Nanobody mutations and their predicted effects on binding an ECs1072 family protein

The target is an ECs1072 family phage-associated protein from Enterobacterales: MEVHKLRSLFTQHAKNIAMHRKWSSEGELIPTLKAWLRAEQLLRLDMLIMQYRDSHPSAWAPMRGTNALNQLVFSRTGWTLAQINQLSFDEKLLVLHQDLAEVNIQQEVLDLPETLMASLEYAKFEQEIYRIEWPPCSEKEWDPNLSEIAQGLRKPF

The starting nanobody, numbered sequentially rather than by an antibody scheme, is: QVQLQESGGGLVQAGGSLRLSCATSTHLSNFNLMAWFRQAPGKEREFVAVLALKTGKTDYANSVKNRFTISRDNAKNTVYLQMNSLKPEDTAVYYCAAIRRDGKTLLELLKFNWGQGTQVTVSS

This is the structural model for those sequences.
């Protein structure tokens, strides 16, 4: 997939997370970076799902939404759908942690806006990164339609 | 590992000028950002200037705008901080910092690699 499409997908996840979590306060570096860091995790999930779709083409329907996520969890665990359905979204991401970490992303996709990088609080972020407390990632933060639009499997609104 | 070596610090009278240099062990094209920070005694390290190496864009802390200029010389693998109209409050250890382009995660792309620092002292 082209860098500009992955970049757009990354940016859209960051925007959605920031809106849902109210992390996009004006001039606040830490909430803004939290949204982008979580957006990277969701971008990695989308890339796994898109790779799965590309390597397993279907004549009847592409793997979509929560079904795609649950298929990845099944591929890793061999658990029944009933067992998988008992997991929270955050727990499913944990099951996939190694797979998410191993996704290769061209560094240009992850470039942040220069205005964010030039913030006076940026040096403080490096010192505080290990102290950031994260709420569990919610399925409400993940819009699975974005990867489907990026692959041309769904019309944008 | 990236090595950053600052030079050009020293004692200067108020109103004077200094140019700091930050020599790197590799081509500047291997970095996303080069920046200058400073730390005065008893204070937290503070941002001074940044150069985005892909675009050439620069930015500055308000306290140094129009007095300090960040620049580069790709042939020498060196980034500079030209400091004009120096004030006693500019007295600090100045650090060069860099973010590499080869990070695989966003956290790696946010990590600064630091030099050892060079002292700038501005007498009144």

All structures and binding effects here come from computation, not measurement.

1. After the binder's Ile99 to Phe and Leu110 to Phe, does it bind more or less avidly? In CDR3, Ile99 grazes target Met117, while Leu110 rests against Met117, Tyr122 and Phe125. Less avidly, the prediction says, so the starting design remains the current lead. Phe99 reaches target Tyr122, and Phe110 trades Met117 for target Leu33 and Leu112. These hydrophobic contacts look suitable and do not explain the loss.

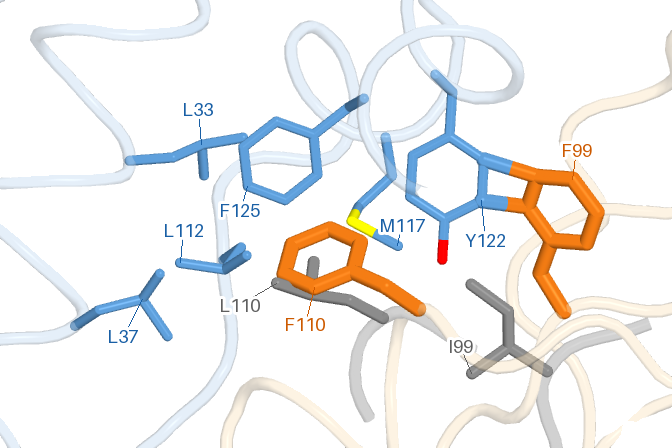
Leu110 to Phe and Ile99 to Phe near target Met117, Tyr122 and Phe125, with old side chains gray, new ones orange and target residues blue. These views use one predicted model apiece and draw its polar contacts as dashes; the discussion ignores those that don't recur across predictions.

2. Is the binder's Ile99 to Leu with Phe112 to Leu an upgrade? Ile99 brushes target Met117, and Phe112, also in CDR3, lies against target Tyr122. Yes, a predicted upgrade, and this variant becomes the current lead. Leu99 lightly touches target Leu112, Met117 and Tyr122, while binder Leu112 keeps the Tyr122 contact. Leucine may fit more comfortably at either position, but the contacts offer no clear reason.

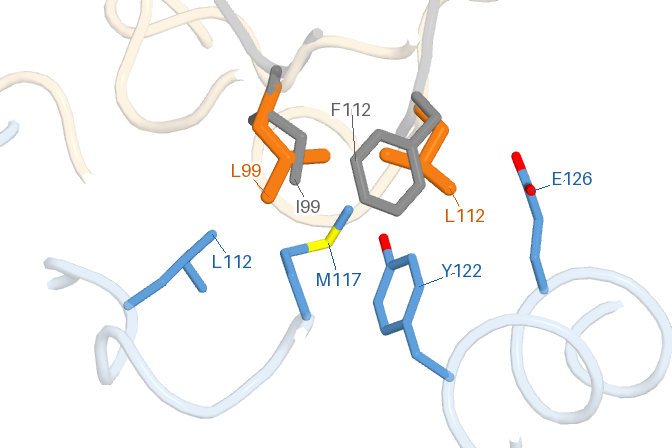
Phe112 to Leu and Ile99 to Leu beside target Leu112, Met117 and Tyr122.

3. True or false: the binder's Leu110 to Gln with Leu112 to Phe changes binding very little. Leu110 sits among target Leu33, Leu37, Leu112 and Phe125, while binder Leu112 meets Tyr122. False; predicted binding deteriorates sharply, and the current lead stays. No reliable bound structure emerges. Glutamine is the likelier culprit, since its polar amide would enter a hydrophobic pocket, whereas Phe112 was tolerated in the starting design.

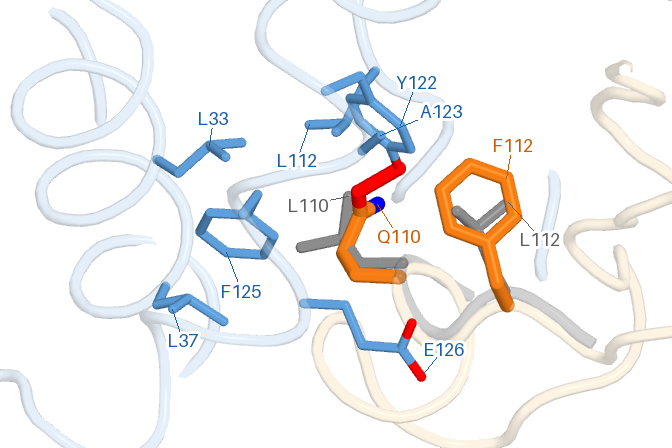
Leu110 to Gln and Leu112 to Phe, with target Leu33, Leu37, Tyr122 and Phe125.

4. Is the variant with Arg101 to Gln and Leu109 to Phe a poorer binder than the current lead? In CDR3, Arg101 hydrogen-bonds through its backbone to target Gln107, and Leu109 leans on target Leu110. Yes, a poorer binder by prediction, so it is dropped. Both interactions survive, and both new side chains press against Gln107. The contacts leave the decline unexplained.

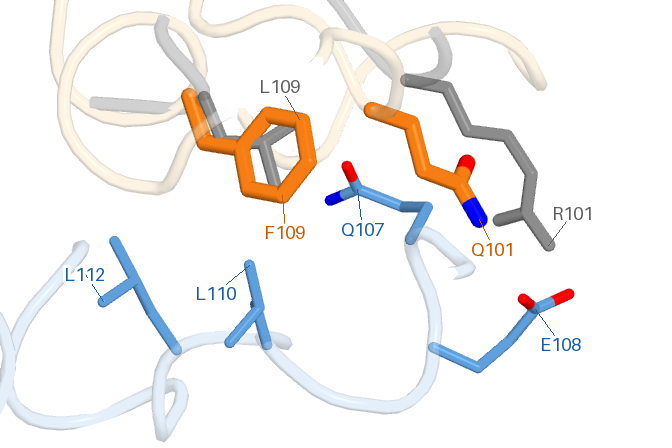
Leu109 to Phe and Arg101 to Gln near target Gln107 and Leu110.

5. Would Leu99 to Lys with Leu106 to Asn make this binder worse or better? Leu99 skims target Leu112, Met117 and Tyr122; Leu106, in CDR3, nestles against target Trp36 and Leu37, its backbone hydrogen-bonded to Glu40. Worse, as modelled, and neither mutation is kept. The binder shifts, and Lys99 only grazes Tyr122. Asn106 adds hydrogen bonds to target Glu40 and the Leu110 backbone but leaves Trp36 and Leu37. The polar bonds probably cannot repay the lost hydrophobic packing.

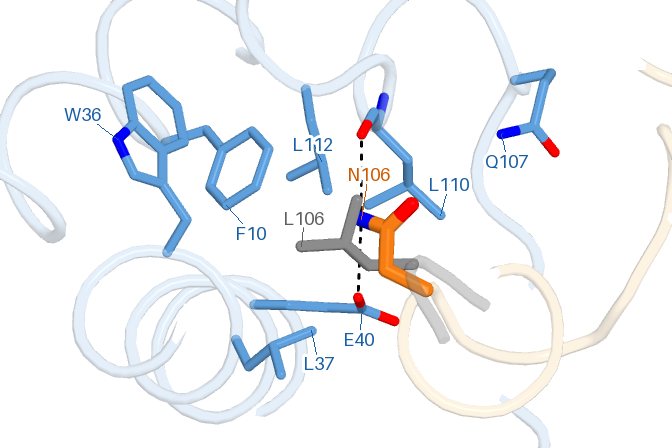
Leu106 to Asn among target Trp36, Leu37, Glu40 and Leu110.

6. Could you say whether the binder's Leu110 to Ile with Leu112 to Lys is favourable? Leu110 occupies the pocket of target Leu33, Leu37, Leu112 and Phe125, its backbone bonded to Tyr122, which binder Leu112 also touches. Yes, it is predicted to be favourable, and becomes the current lead. The binder repositions: Ile110 meets target Leu33, Leu120 and Ile129, Lys112 hydrogen-bonds to the target's Ala123 backbone, and binder Asp59 bonds to Tyr122. The new seating may let isoleucine stay buried while lysine reaches a polar loop, though their contributions cannot be separated.

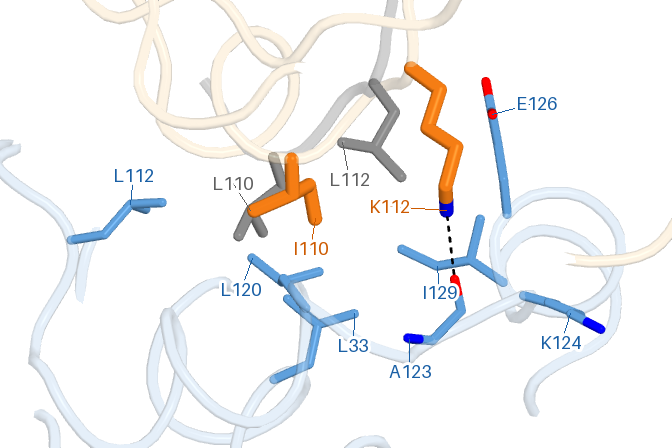
Leu110 to Ile and Leu112 to Lys, with target Leu33, Leu120, Ala123 and Ile129.

7. After Asn32 to Ser and Leu33 to Gly in the binder's CDR1, is binding more or less avid? Both original residues touch target Met117, and Leu33 also meets Glu121. Apparently neither; computed binding is about the same, so the current lead stands. The smaller residues barely reach the target, while binder Leu99 gains contact with Glu121. These CDR1 side chains seem to contribute little.

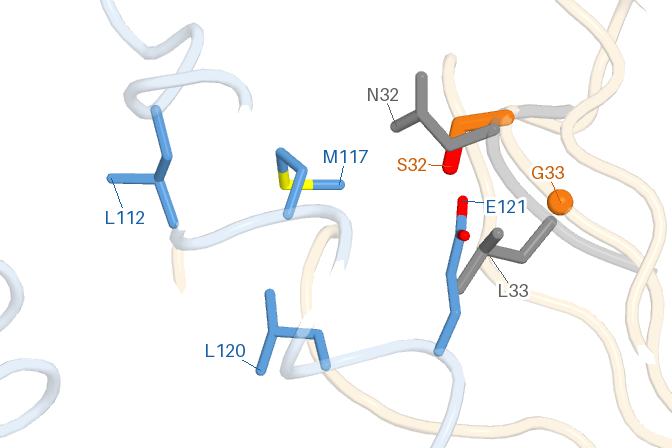
Leu33 to Gly and Asn32 to Ser opposite target Met117 and Glu121.

8. Is the binder's Thr105 to Leu with Lys112 to Phe an upgrade? Thr105, in CDR3, sits at the fringe of target Glu40, Arg44 and Leu110, while Lys112 bonds to the target's Ala123 backbone. No, a predicted downgrade, and it is set aside. Leu105 remains peripheral, and Phe112 merely brushes Ala123. A phenyl ring cannot replace lysine's hydrogen bond, which plausibly accounts for the loss.

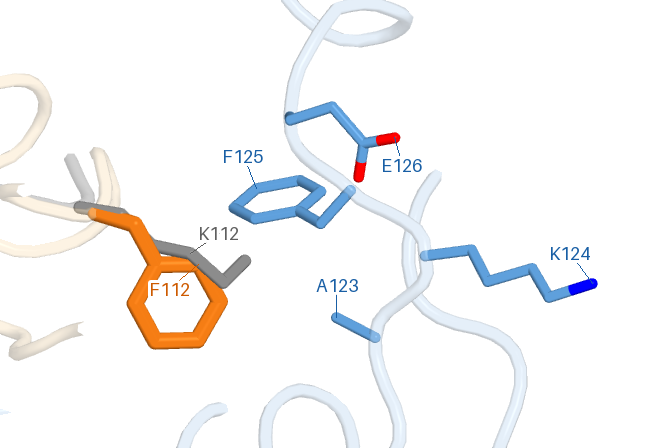
Lys112 to Phe beside target Ala123, Lys124 and Phe125.

9. True or false: the binder's Leu99 to Phe with Leu106 to Phe hardly alters binding. Leu99 rests on target Leu120, and Leu106 on target Trp36 and Leu37. False; binding is expected to be far weaker, and the current lead is retained. The complex cannot be modelled with confidence. Rigid rings may fit poorly where leucines sat, but either mutation could be responsible.

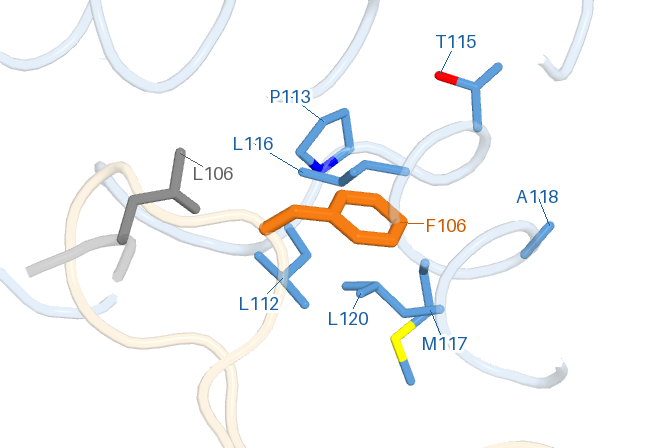
Leu106 to Phe, with the variant overlaid on the earlier design's pose and target Leu112, Leu116, Met117 and Leu120 drawn.

10. Does Arg101 to Ile with Leu107 to Tyr give a poorer binder? Arg101 has its backbone bond to target Gln107, and CDR3's Leu107 lightly touches target Leu37, Glu40 and Ile129. Yes, a far poorer one in the prediction, so both are discarded. With no trustworthy binding arrangement, the cause is uncertain: branched isoleucine might distort the loop, or tyrosine might crowd the target's helices.

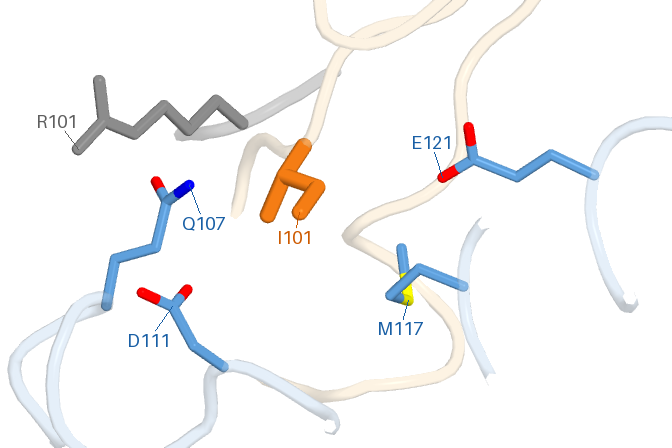
Arg101 to Ile, with target Gln107, Asp111, Met117 and Glu121.

11. Hypothetically, would Leu33 to Ser with Ala52 to Arg make the binder worse or better? Leu33 contacts target Met117 and Glu121, while Ala52, in CDR2, scarcely reaches Glu121. Much better, as computed, making this the current lead. Ser33 still touches Glu121, and Arg52 forms a salt bridge with it and a hydrogen bond to target Tyr122. The binder's framework Phe37 also settles against Tyr122 and Ala123. Arginine's reach and positive charge probably drive the gain, although serine may help by making room.

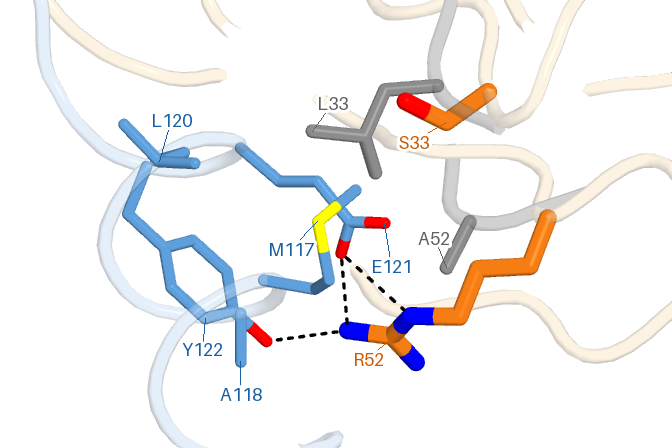
Leu33 to Ser and Ala52 to Arg facing target Met117, Glu121 and Tyr122.

12. May I ask whether the binder's Leu99 to Tyr with Ile110 to Leu is a favourable change? Leu99 lies against target Leu120 and Glu121, and Ile110 against target Leu33, Leu37 and Leu120. No, it is predicted to be strongly unfavourable and is not adopted. Tyr99 loses Leu120, while binder Leu110 leaves target Leu33 and Leu37 for Leu112, Met117 and Phe125. Binder Lys112 gains a salt bridge to target Glu126, but that apparently cannot offset the rearranged hydrophobic core.

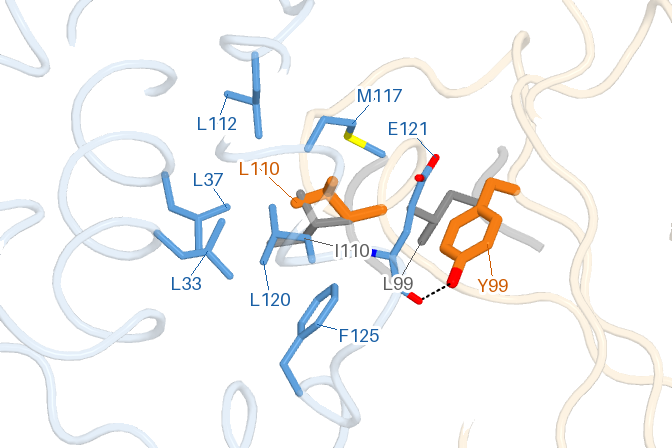
Ile110 to Leu and Leu99 to Tyr among target Leu33, Leu37, Leu120 and Glu121.

13. After the binder's Arg52 to Ala and Thr105 to Ser, does it bind more or less avidly? Arg52 engages target Glu121 and Tyr122, whereas Thr105 only skirts Glu40, Arg44 and Leu110. Less avidly, the model suggests, so the current lead holds. Ser105 keeps the same faint contacts, but Ala52 forfeits the salt bridge and hydrogen bond. That points to the missing arginine as the main cause.

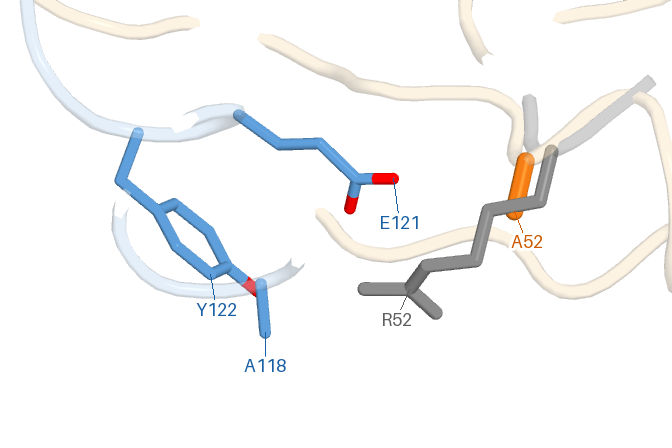
Arg52 to Ala opposite target Ala118, Glu121 and Tyr122.

14. Is the binder's Asp102 to Pro with Leu106 to Tyr an upgrade? Asp102, in CDR3, grazes target Gln107, and Leu106 fits among target Trp36, Leu37, Glu40 and Leu112. No, a large predicted downgrade, and it goes no further. Pro102 touches target Leu110, while Tyr106 reaches Phe10, Pro113 and Leu116 and bonds to the target's backbone, but abandons Leu37. Binder Leu109 and Ile110 also lose packing, suggesting that the ring or the proline displaces the loop.

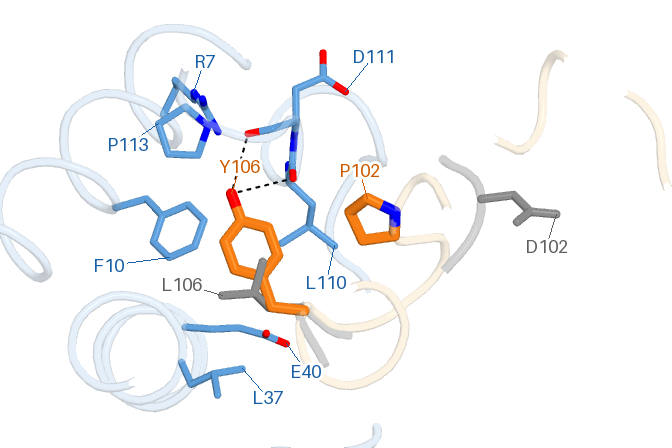
Leu106 to Tyr and Asp102 to Pro, with target Phe10, Leu37, Glu40 and Leu110.

15. True or false: the binder's Val50 to Thr with Thr105 to Arg makes little difference. Val50, in CDR2, rests against target Glu121, and Thr105 lies loosely beside target Glu40, Arg44 and Leu110. False; modelled binding deteriorates, leaving the current lead in place. Thr50 only brushes Glu121 and Tyr122. Arg105 bonds to the target's Ala101 backbone but comes close to Arg44. Repulsion between the positive charges and looser packing could both contribute.

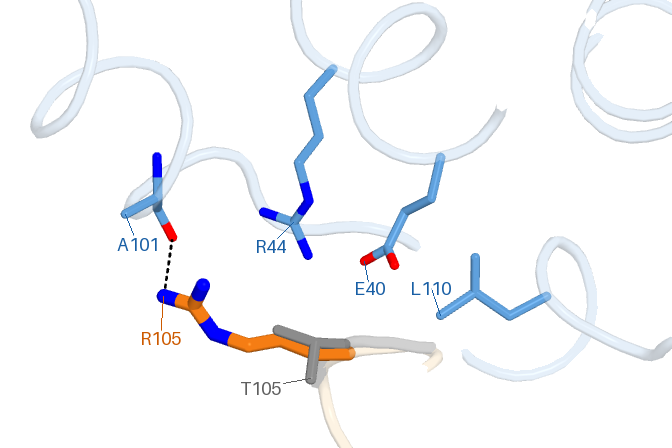
Thr105 to Arg near target Glu40, Arg44 and Ala101.

16. Is the variant with Ile110 to Leu and Lys111 to Arg a poorer binder? Ile110 fills the space by target Leu33, Leu37 and Leu120, and its CDR3 neighbour Lys111 barely meets target Tyr130. Yes, it is computed to be much poorer and is dropped. Binder Leu110 keeps the same partners, and Arg111 hydrogen-bonds to Tyr130, so the contacts do not explain this. Since variant 12 also carries Ile110 to Leu, isoleucine's shape may matter in this binding arrangement.

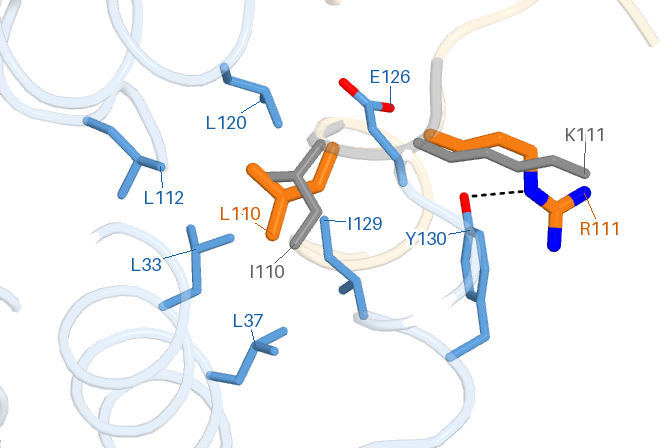
Ile110 to Leu and Lys111 to Arg, with target Leu33, Leu37, Leu120 and Tyr130.

17. Would Arg52 to Trp with Lys104 to Asp make the binder worse or better? Arg52 pairs with target Glu121 and bonds to Tyr122, while CDR3's Lys104 bonds through its backbone to target Arg44. Far worse, by prediction, so the current lead continues. Asp104 preserves the backbone bond. Trp52 lies against target Ala118 and Glu121 without arginine's polar interactions, and binder Phe37 and Leu99 lose packing. Bulk seems a poor substitute for a complementary charge.

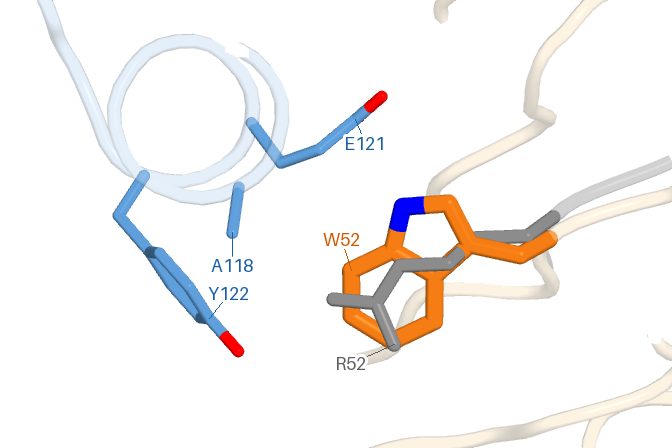
Arg52 to Trp beside target Ala118, Glu121 and Tyr122.

18. Could you tell me whether the binder's Arg52 to Leu with Leu106 to Ile is favourable? Arg52 holds target Glu121 and Tyr122, and Leu106 sits among target Trp36, Leu37, Glu40 and Leu112. No, it is expected to be very unfavourable, and neither mutation is kept. Ile106 retains those contacts and adds target Phe10. Leu52 touches Glu121 without a salt bridge, and binder Phe37 leaves Tyr122 and Ala123. Losing arginine is again the likelier cause, though isoleucine may share the blame.

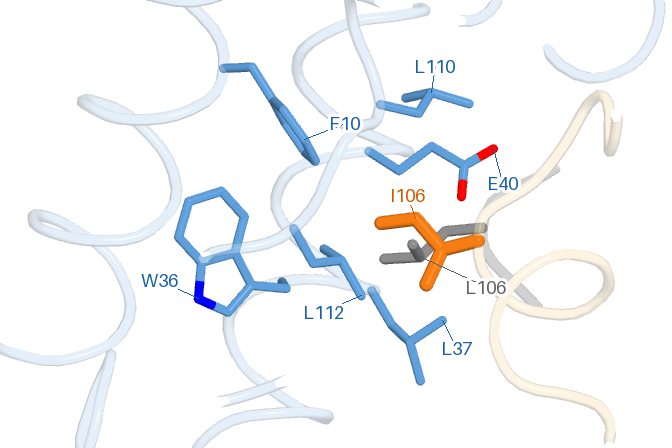
Leu106 to Ile among target Phe10, Trp36, Leu37 and Glu40.

The best design overall is variant 11, predicted to bind far better than the start, with a confidently modelled interface. It carries Leu33 to Ser, Ala52 to Arg, Ile99 to Leu, Leu110 to Ile and Phe112 to Lys.

Its sequence is: QVQLQESGGGLVQAGGSLRLSCATSTHLSNFNSMAWFRQAPGKEREFVAVLRLKTGKTDYANSVKNRFTISRDNAKNTVYLQMNSLKPEDTAVYYCAALRRDGKTLLELIKKNWGQGTQVTVSS

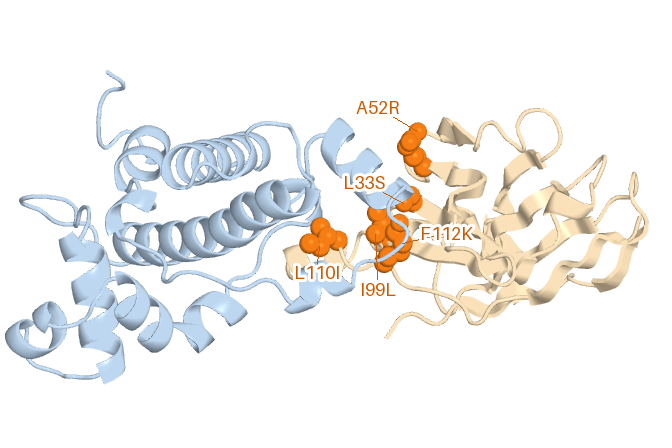
The whole final complex, with the target pale blue, the binder pale orange and side chains that differ from the start as orange spheres.

For this target, the predictions favour aliphatic CDR3 side chains: binder Leu106 against target Trp36, Leu37 and Leu112, Ile110 against target Leu33, Leu37 and Leu120, and Leu99 against target Leu120. Around this core they favour matched polar groups, especially binder Arg52 at target Glu121 and Tyr122, and Lys112 at the target's backbone from Leu120 to Ala123. Binder Phe37, Phe47 and Asp59 surround target Tyr122, and Glu44 pairs with target Lys124, though none of these was varied. Small residues suffice at binder position 33.

The predictions argue against aromatic or polar replacements at binder positions 99, 106 and 110, returning Ile110 to leucine, removing Arg52, and placing a positive charge near target Arg44. Because every variant pairs mutations, these preferences are inferences, and extra contacts alone often bring no predicted gain.